Side-chain swaps in a minibinder against a Moraxella Sel1 repeat protein

The surface this binder covers is mostly helical, with hydrophobic patches set among charged and polar side chains. It belongs to a Sel1 repeat family protein from Moraxella, and the sequence shown may be just one domain.

Target: MKKPIALFLIATLFGLVGCGDDKKSEEMEFREAEKLLFVDNNCTKAIPAIEKMAHQNKNSGLTLQGLMYERGLCQEIDIEKAIQSYEKATNDNYAPAMNALAGLYLSQNYKNLSGDYAVDKAIELLKKSIDKNQNSHAMLLMGKIYYDDTYQHKDIEKAKFWLNKAHENGDSNAKVLLDRISS

Starting binder, a 68-residue minibinder: MDEELLEILREEPEFLRIFFGDEVVSNETFERFLDKYSEEELKSYTRNELLLALARFIVIEKAKKEEE

All structures and outcomes here are computed predictions, and none has been measured in an experiment.

The binder's helix 1 lies across target L67, P96, A100 and H137, while its helix 4 covers target F38, V39 and L73. Target R71 touches both helices. Each candidate is made from the running best, initially the starting design, and compared with it. Swaps always refer to binder residues.

1. L51V probably impairs binding. The leucine in helix 4 rests against target R71 and L73, and with valine the model finds no reliable placement for the binder. Valine is shorter and branches next to the backbone, so it may fail to reach those partners. The starting design remains the running best.

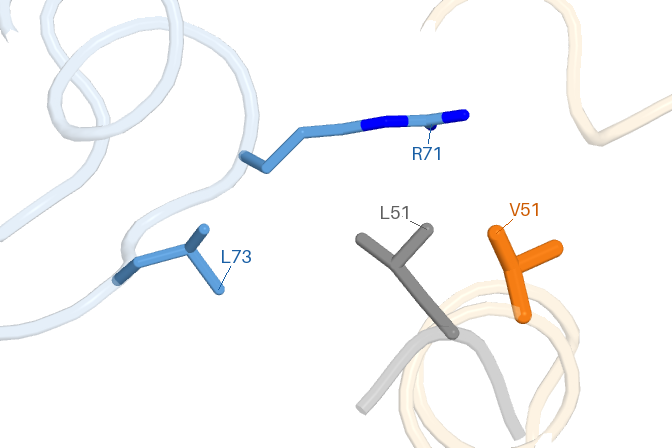
L51V beside target R71 and L73, with the old side chain gray, the new one orange and target residues blue. The close-ups each come from a single predicted structure, whose polar contacts are dashed; the text goes by what most predictions agree on, which may be fewer bonds.

2. When you put I18Y, D22L and R47K into the binder, predicted affinity falls sharply. Originally, I18 in helix 1 nestles among target P96, N99, A100 and H137, the loop residue D22 hydrogen-bonds to target S136, and R47 in helix 4 sits near the like-charged target R71. Tyrosine may crowd its site, and leucine cannot make the aspartate's bond. With no trustworthy pose to inspect, the cause stays open. All three are dropped.

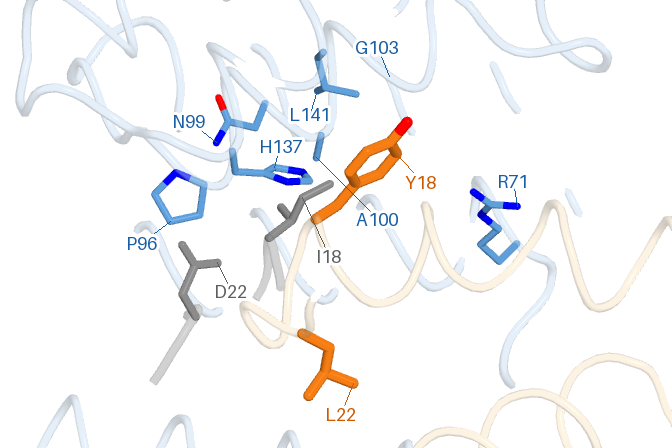
I18Y and D22L, with target R71, P96, N99, A100 and H137.

3. In this binder, F15R, I18H and D22P together greatly reduce predicted binding. F15 in helix 1 lies against target L67 and R71, so arginine there would exchange a hydrophobic ring for a positive charge beside another. That is a plausible cost, but the complex is too uncertain to show it, and the other two swaps cannot be judged separately. None is kept.

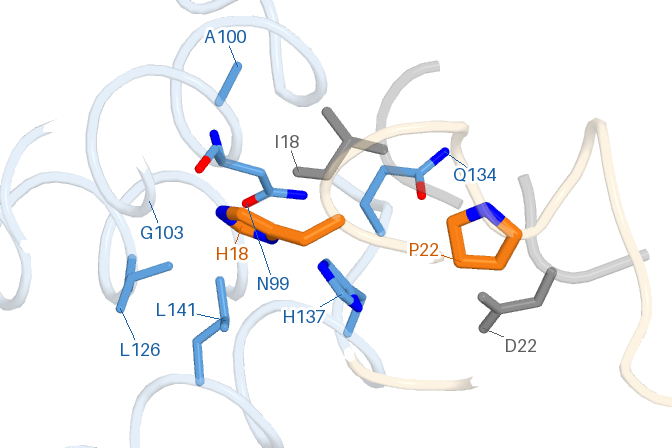
I18H and D22P, laid onto the earlier design's pose, near target N99, A100 and H137.

4. With E12T, L52V and R56H, the binder is expected to hold the target much less firmly. E12 in helix 1 forms a salt bridge with target R71. In helix 4, L52 touches target F38 and L73, while R56 lies along target F38 and V39 and hydrogen-bonds to the F38 backbone. Losing a charge pair while shortening two side chains could loosen both helices, though no clear pose emerges to confirm it. The set is discarded.

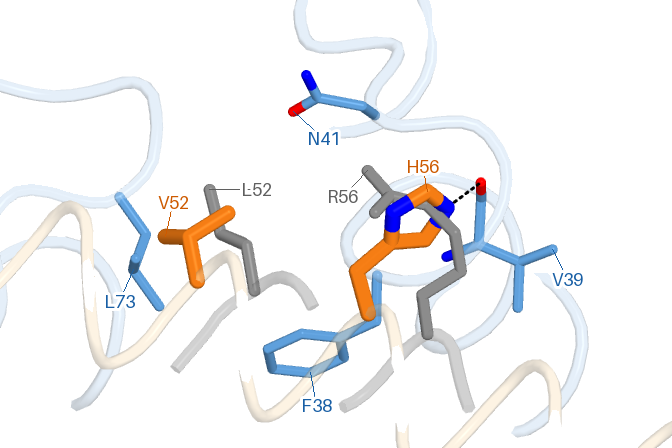
L52V and R56H near target F38, V39 and L73.

5. The L51I variant should bind the target less tightly than the running best. Its docking is uncertain, although isoleucine matches leucine in size and hydrophobicity. Like valine, it branches next to the backbone, which suggests that shape matters for fitting against target R71 and L73. Leucine stays.

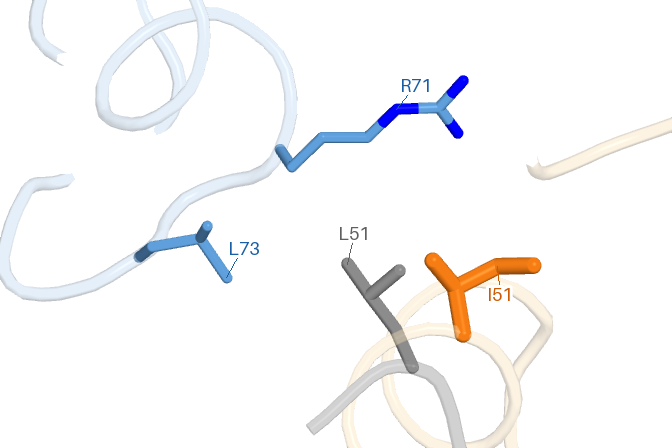
L51I beside target R71 and L73.

6. Relative to the running best, F15Y, G21L and E66N make the predicted interaction far weaker. Tyrosine adds a hydroxyl to the ring beside target L67 and R71, and asparagine gives up the salt bridge from E66 in helix 4 to target R31. G21 has no lasting target contact, but a loop glycine can allow a turn that leucine resists. The model cannot settle on a complex, so the blame is unassigned and all three are left behind.

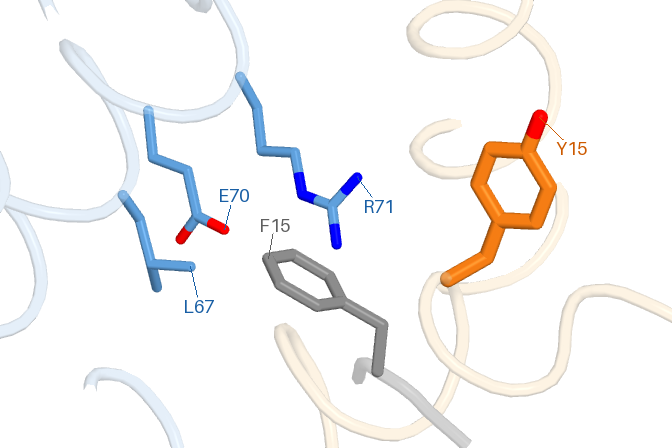
F15Y with target L67, E70 and R71.

7. R56K probably improves binding. Lysine keeps the contact with target V39 but loses the arginine's contact and backbone hydrogen bond with target F38. Elsewhere, binder D22 gains a hydrogen bond to the backbone of target S136. The slimmer side chain may let the binder seat better, though the local contacts do not explain the gain. R56K joins the running best.

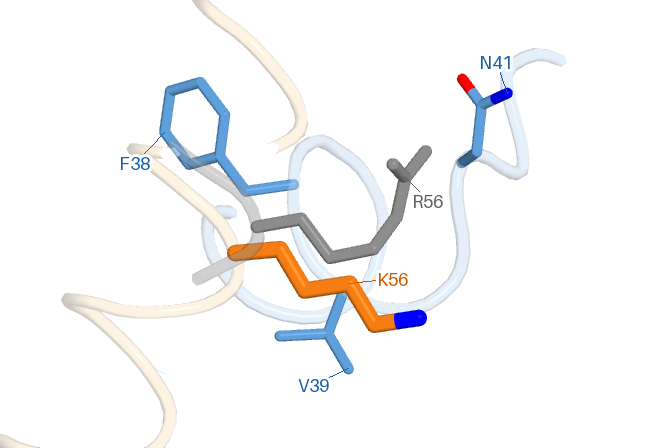
R56K near target F38, V39 and N41.

8. When you put F20L into the binder, computed affinity drops steeply. F20 in helix 1 meets target F38, ring against ring, and the leucine variant has no dependable pose. Leucine is hydrophobic too, so the loss probably reflects the missing size or flat face of the aromatic ring. Phenylalanine is retained.

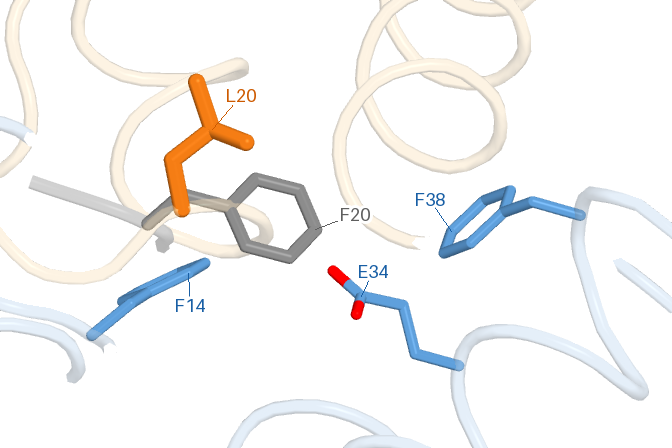
F20L with target F14, E34 and F38.

9. In this binder, N48Y severely reduces modelled binding. N48 in helix 4 hydrogen-bonds to both the backbone and side chain of target R71, and touches target L73. With tyrosine, the binder's position becomes unclear. A bulky ring probably cannot reproduce the close bonding geometry of the small amide, and the swap is rejected.

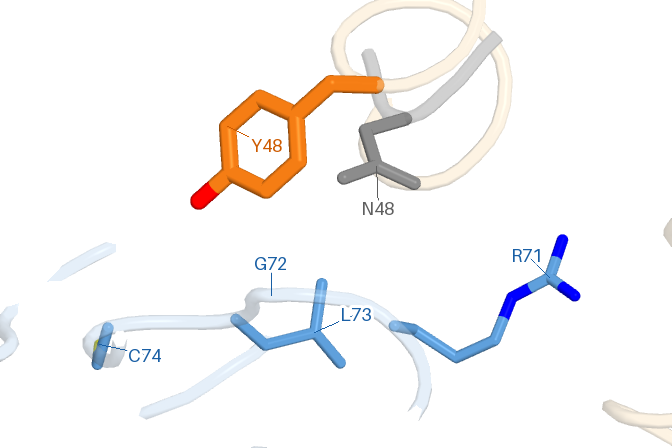
N48Y beside target R71, G72, L73 and C74.

10. With I18N, the binder is predicted to grip the target more firmly. Asparagine still touches target N99 and A100, loses target P96, and replaces simple contact with target H137 by a hydrogen bond. Binder D22 loses its bond to the target S136 backbone. This site is partly polar, and a compact amide seems to suit it better than a hydrocarbon. I18N is carried forward alongside R56K.

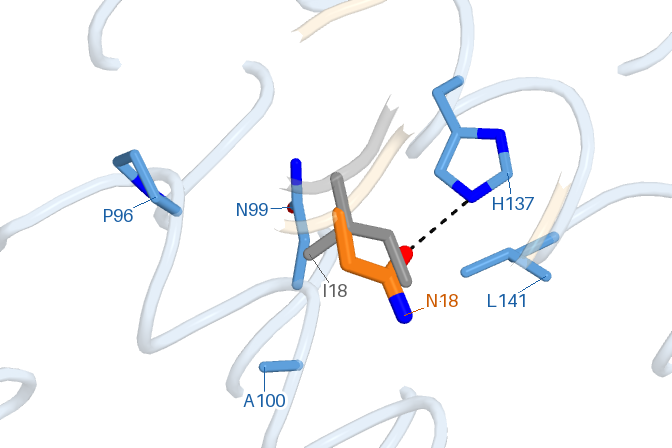
I18N among target P96, N99, A100, H137 and L141.

11. The L51F variant should bind about as well as the running best. Phenylalanine meets target R71 and L73 just as leucine does. Both branch farther from the backbone than valine or isoleucine, which may be why both fit. The extra bulk brings no evident gain, so leucine remains.

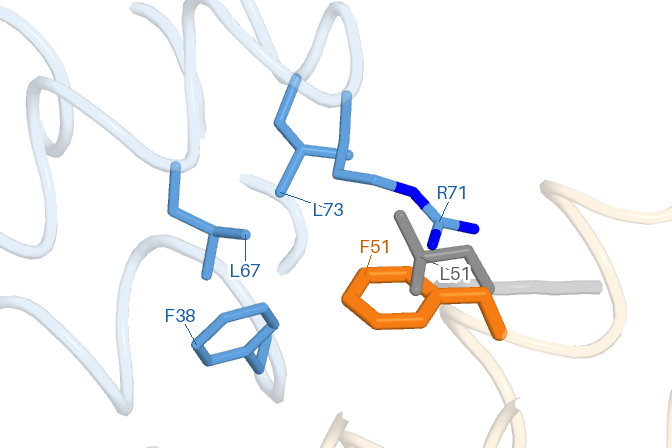
L51F with target F38, L67, R71 and L73.

12. Relative to the running best, F19W and L51K make the modelled interaction much weaker. F19 in helix 1 is tucked among target T63, L67, Y86 and A100, where tryptophan may be too large. Lysine at binder position 51 would bring a positive charge up to target R71. Either could account for the lack of a credible pose, and neither is kept.

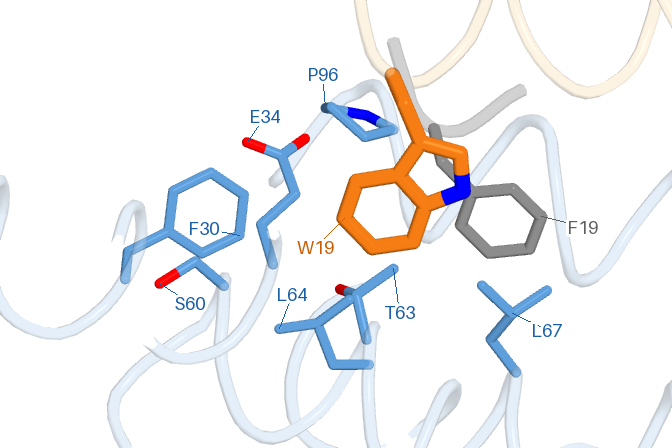
F19W surrounded by target F30, T63, L64, L67 and P96.

13. N18M with E66W probably impairs binding. Methionine touches target N99 and H137 but loses the hydrogen bond to H137 and the contact with A100. Tryptophan lies against target E27 and R31, in place of the salt bridge to R31. Binder I60 also picks up target V39. The added packing apparently does not repay the lost polar interactions, although the two swaps' shares are unknown. The running best is unchanged.

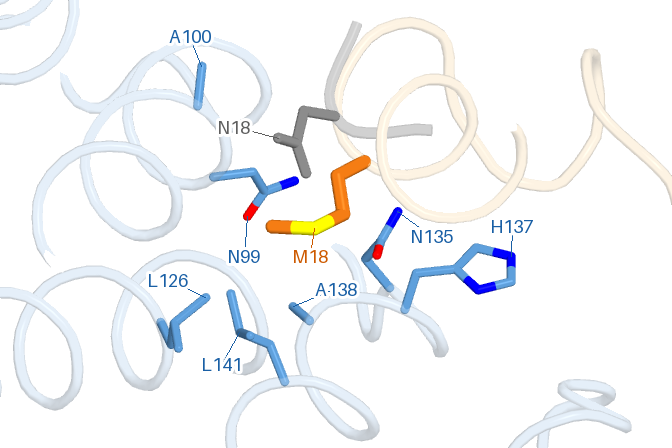
N18M near target N99, A100, H137 and L141.

14. When you put E14R, L51Y and L52D into the binder, expected affinity falls a long way. E14 in helix 1 has a salt bridge to target K144 and a backbone hydrogen bond to target H137, whereas arginine only grazes target G103, L106, S107 and Y151. Y51 just brushes target R71, and D52 loses the leucine's hold on target F38 and L73. The binder shifts, gaining some hydrophobic contacts through F19 and I60 but losing the E12 salt bridge and the N48 bond to the backbone of target R71. Reversing a paired charge and charging a hydrophobic contact are both likely costs. The candidate is set aside.

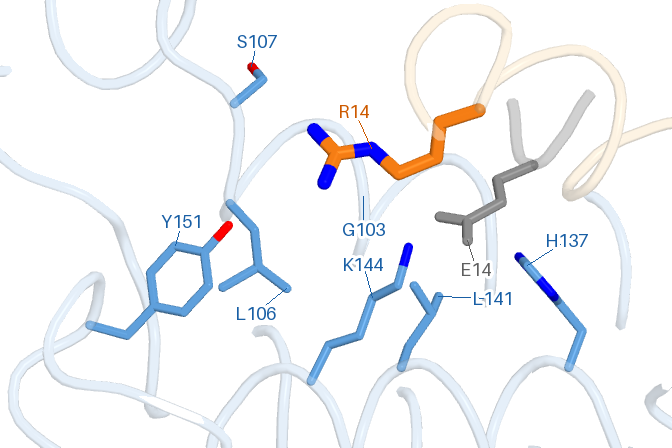
E14R with target G103, L106, S107, H137, K144 and Y151.

15. In this binder, R10E and K62R boost predicted binding. R10 in helix 1 has no stable partner in the running best, while glutamate forms a salt bridge with target R180. In helix 4, R62 keeps the lysine's salt bridge to target E34 and also leans on target R31, despite their like charges. Binder V59 loses contact with target E34. The new charge pair is an appealing explanation, but neither swap is tried alone. Both enter the running best.

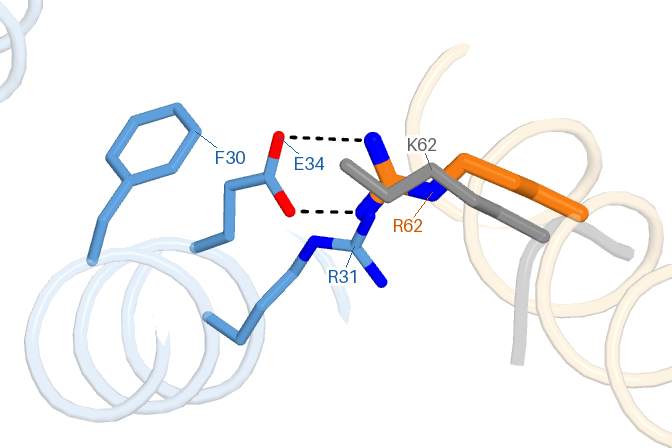
K62R beside target F30, R31 and E34.

16. With S44K, the binder should hold the target about as firmly as before. Neither side chain at this helix 3 position makes a consistent target contact, which probably explains the indifference. Binder D22 loses a hydrogen bond to target H137 without evident cost. Serine stays.

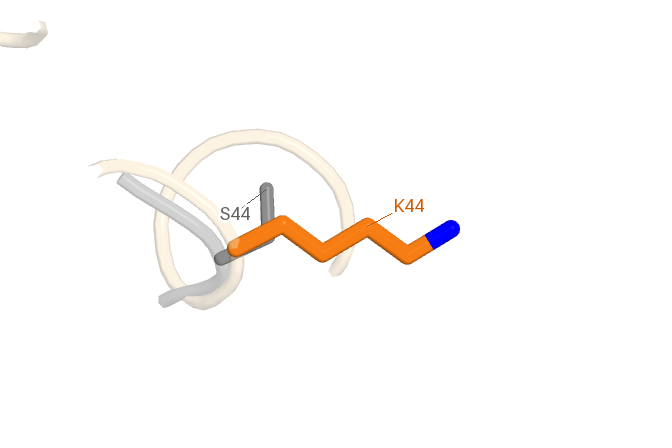
S44K, with no target residue close enough to be drawn.

17. The F20Y, D22P and Y45M variant should bind more tightly than the running best. Y20 keeps an aromatic ring but moves from target F38 to target E34, which it touches and hydrogen-bonds. P22 gives up the aspartate's bonds to target S136 and H137, stays against H137 and D171, and removes a negative charge beside D171. Loop position 45 stays off the target. Binder F19 trades target Y86 and A100 for F30 and L64, and binder N18 trades target A100 for added contact with H137. The new bond and reduced repulsion may both help, but the credit belongs to the set, which is kept. D22P also appears in candidate 3, so a poor combination need not condemn each member.

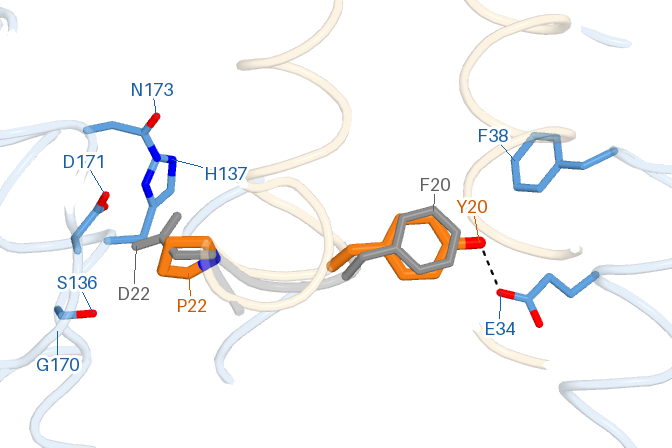
D22P and F20Y with target E34, F38, S136, H137 and D171.

Candidate 17 is the best design overall. It carries R10E, I18N, F20Y, D22P, Y45M, R56K and K62R, has a confidently modelled interface, and is predicted to bind far better than the start.

Final binder: MDEELLEILEEEPEFLRNFYGPEVVSNETFERFLDKYSEEELKSMTRNELLLALAKFIVIERAKKEEE

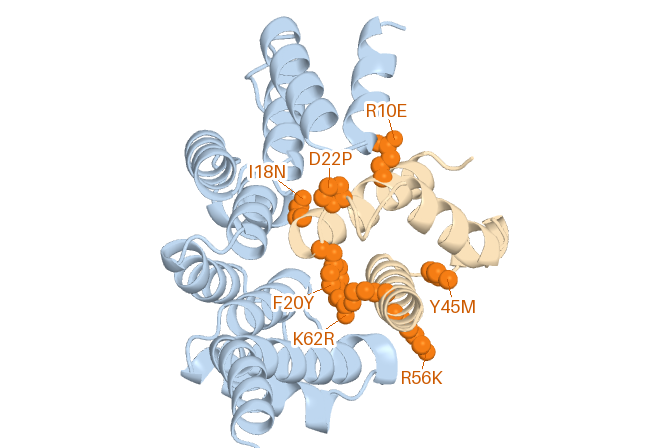
The whole final complex, with the target pale blue, the binder pale orange and side chains that differ from the start as orange spheres.

The predictions favor a hydrophobic center on both binder helices. In helix 1, F15 covers target L67 and R71, and F19 fills the patch around target F30, L64 and L67. In helix 4, L52, A55, V59 and I60 cover target F38, V39 and L73 between them. Swaps tried alone give the clearest guidance: leucine or phenylalanine at binder position 51, an aromatic ring over leucine at 20, lysine over arginine at 56, and asparagine at 18 and 48 to hydrogen-bond with target H137 and R71.

Around that center, the favored design matches the target's charges. Binder glutamates 10, 12, 14 and 66 pair with target R180, R71, K144 and R31, respectively. Binder R62 and Y20 engage target E34, and the uncharged P22 sits beside target D171. These choices rest on modelled contacts and combined swaps, so their individual worth is less certain.

The predictions argue against valine or isoleucine at binder position 51, leucine at 20 and tyrosine at 48. More tentatively, they discourage placing charges at hydrophobic positions 15, 51 and 52, enlarging F19, or giving up the salt bridges around the rim.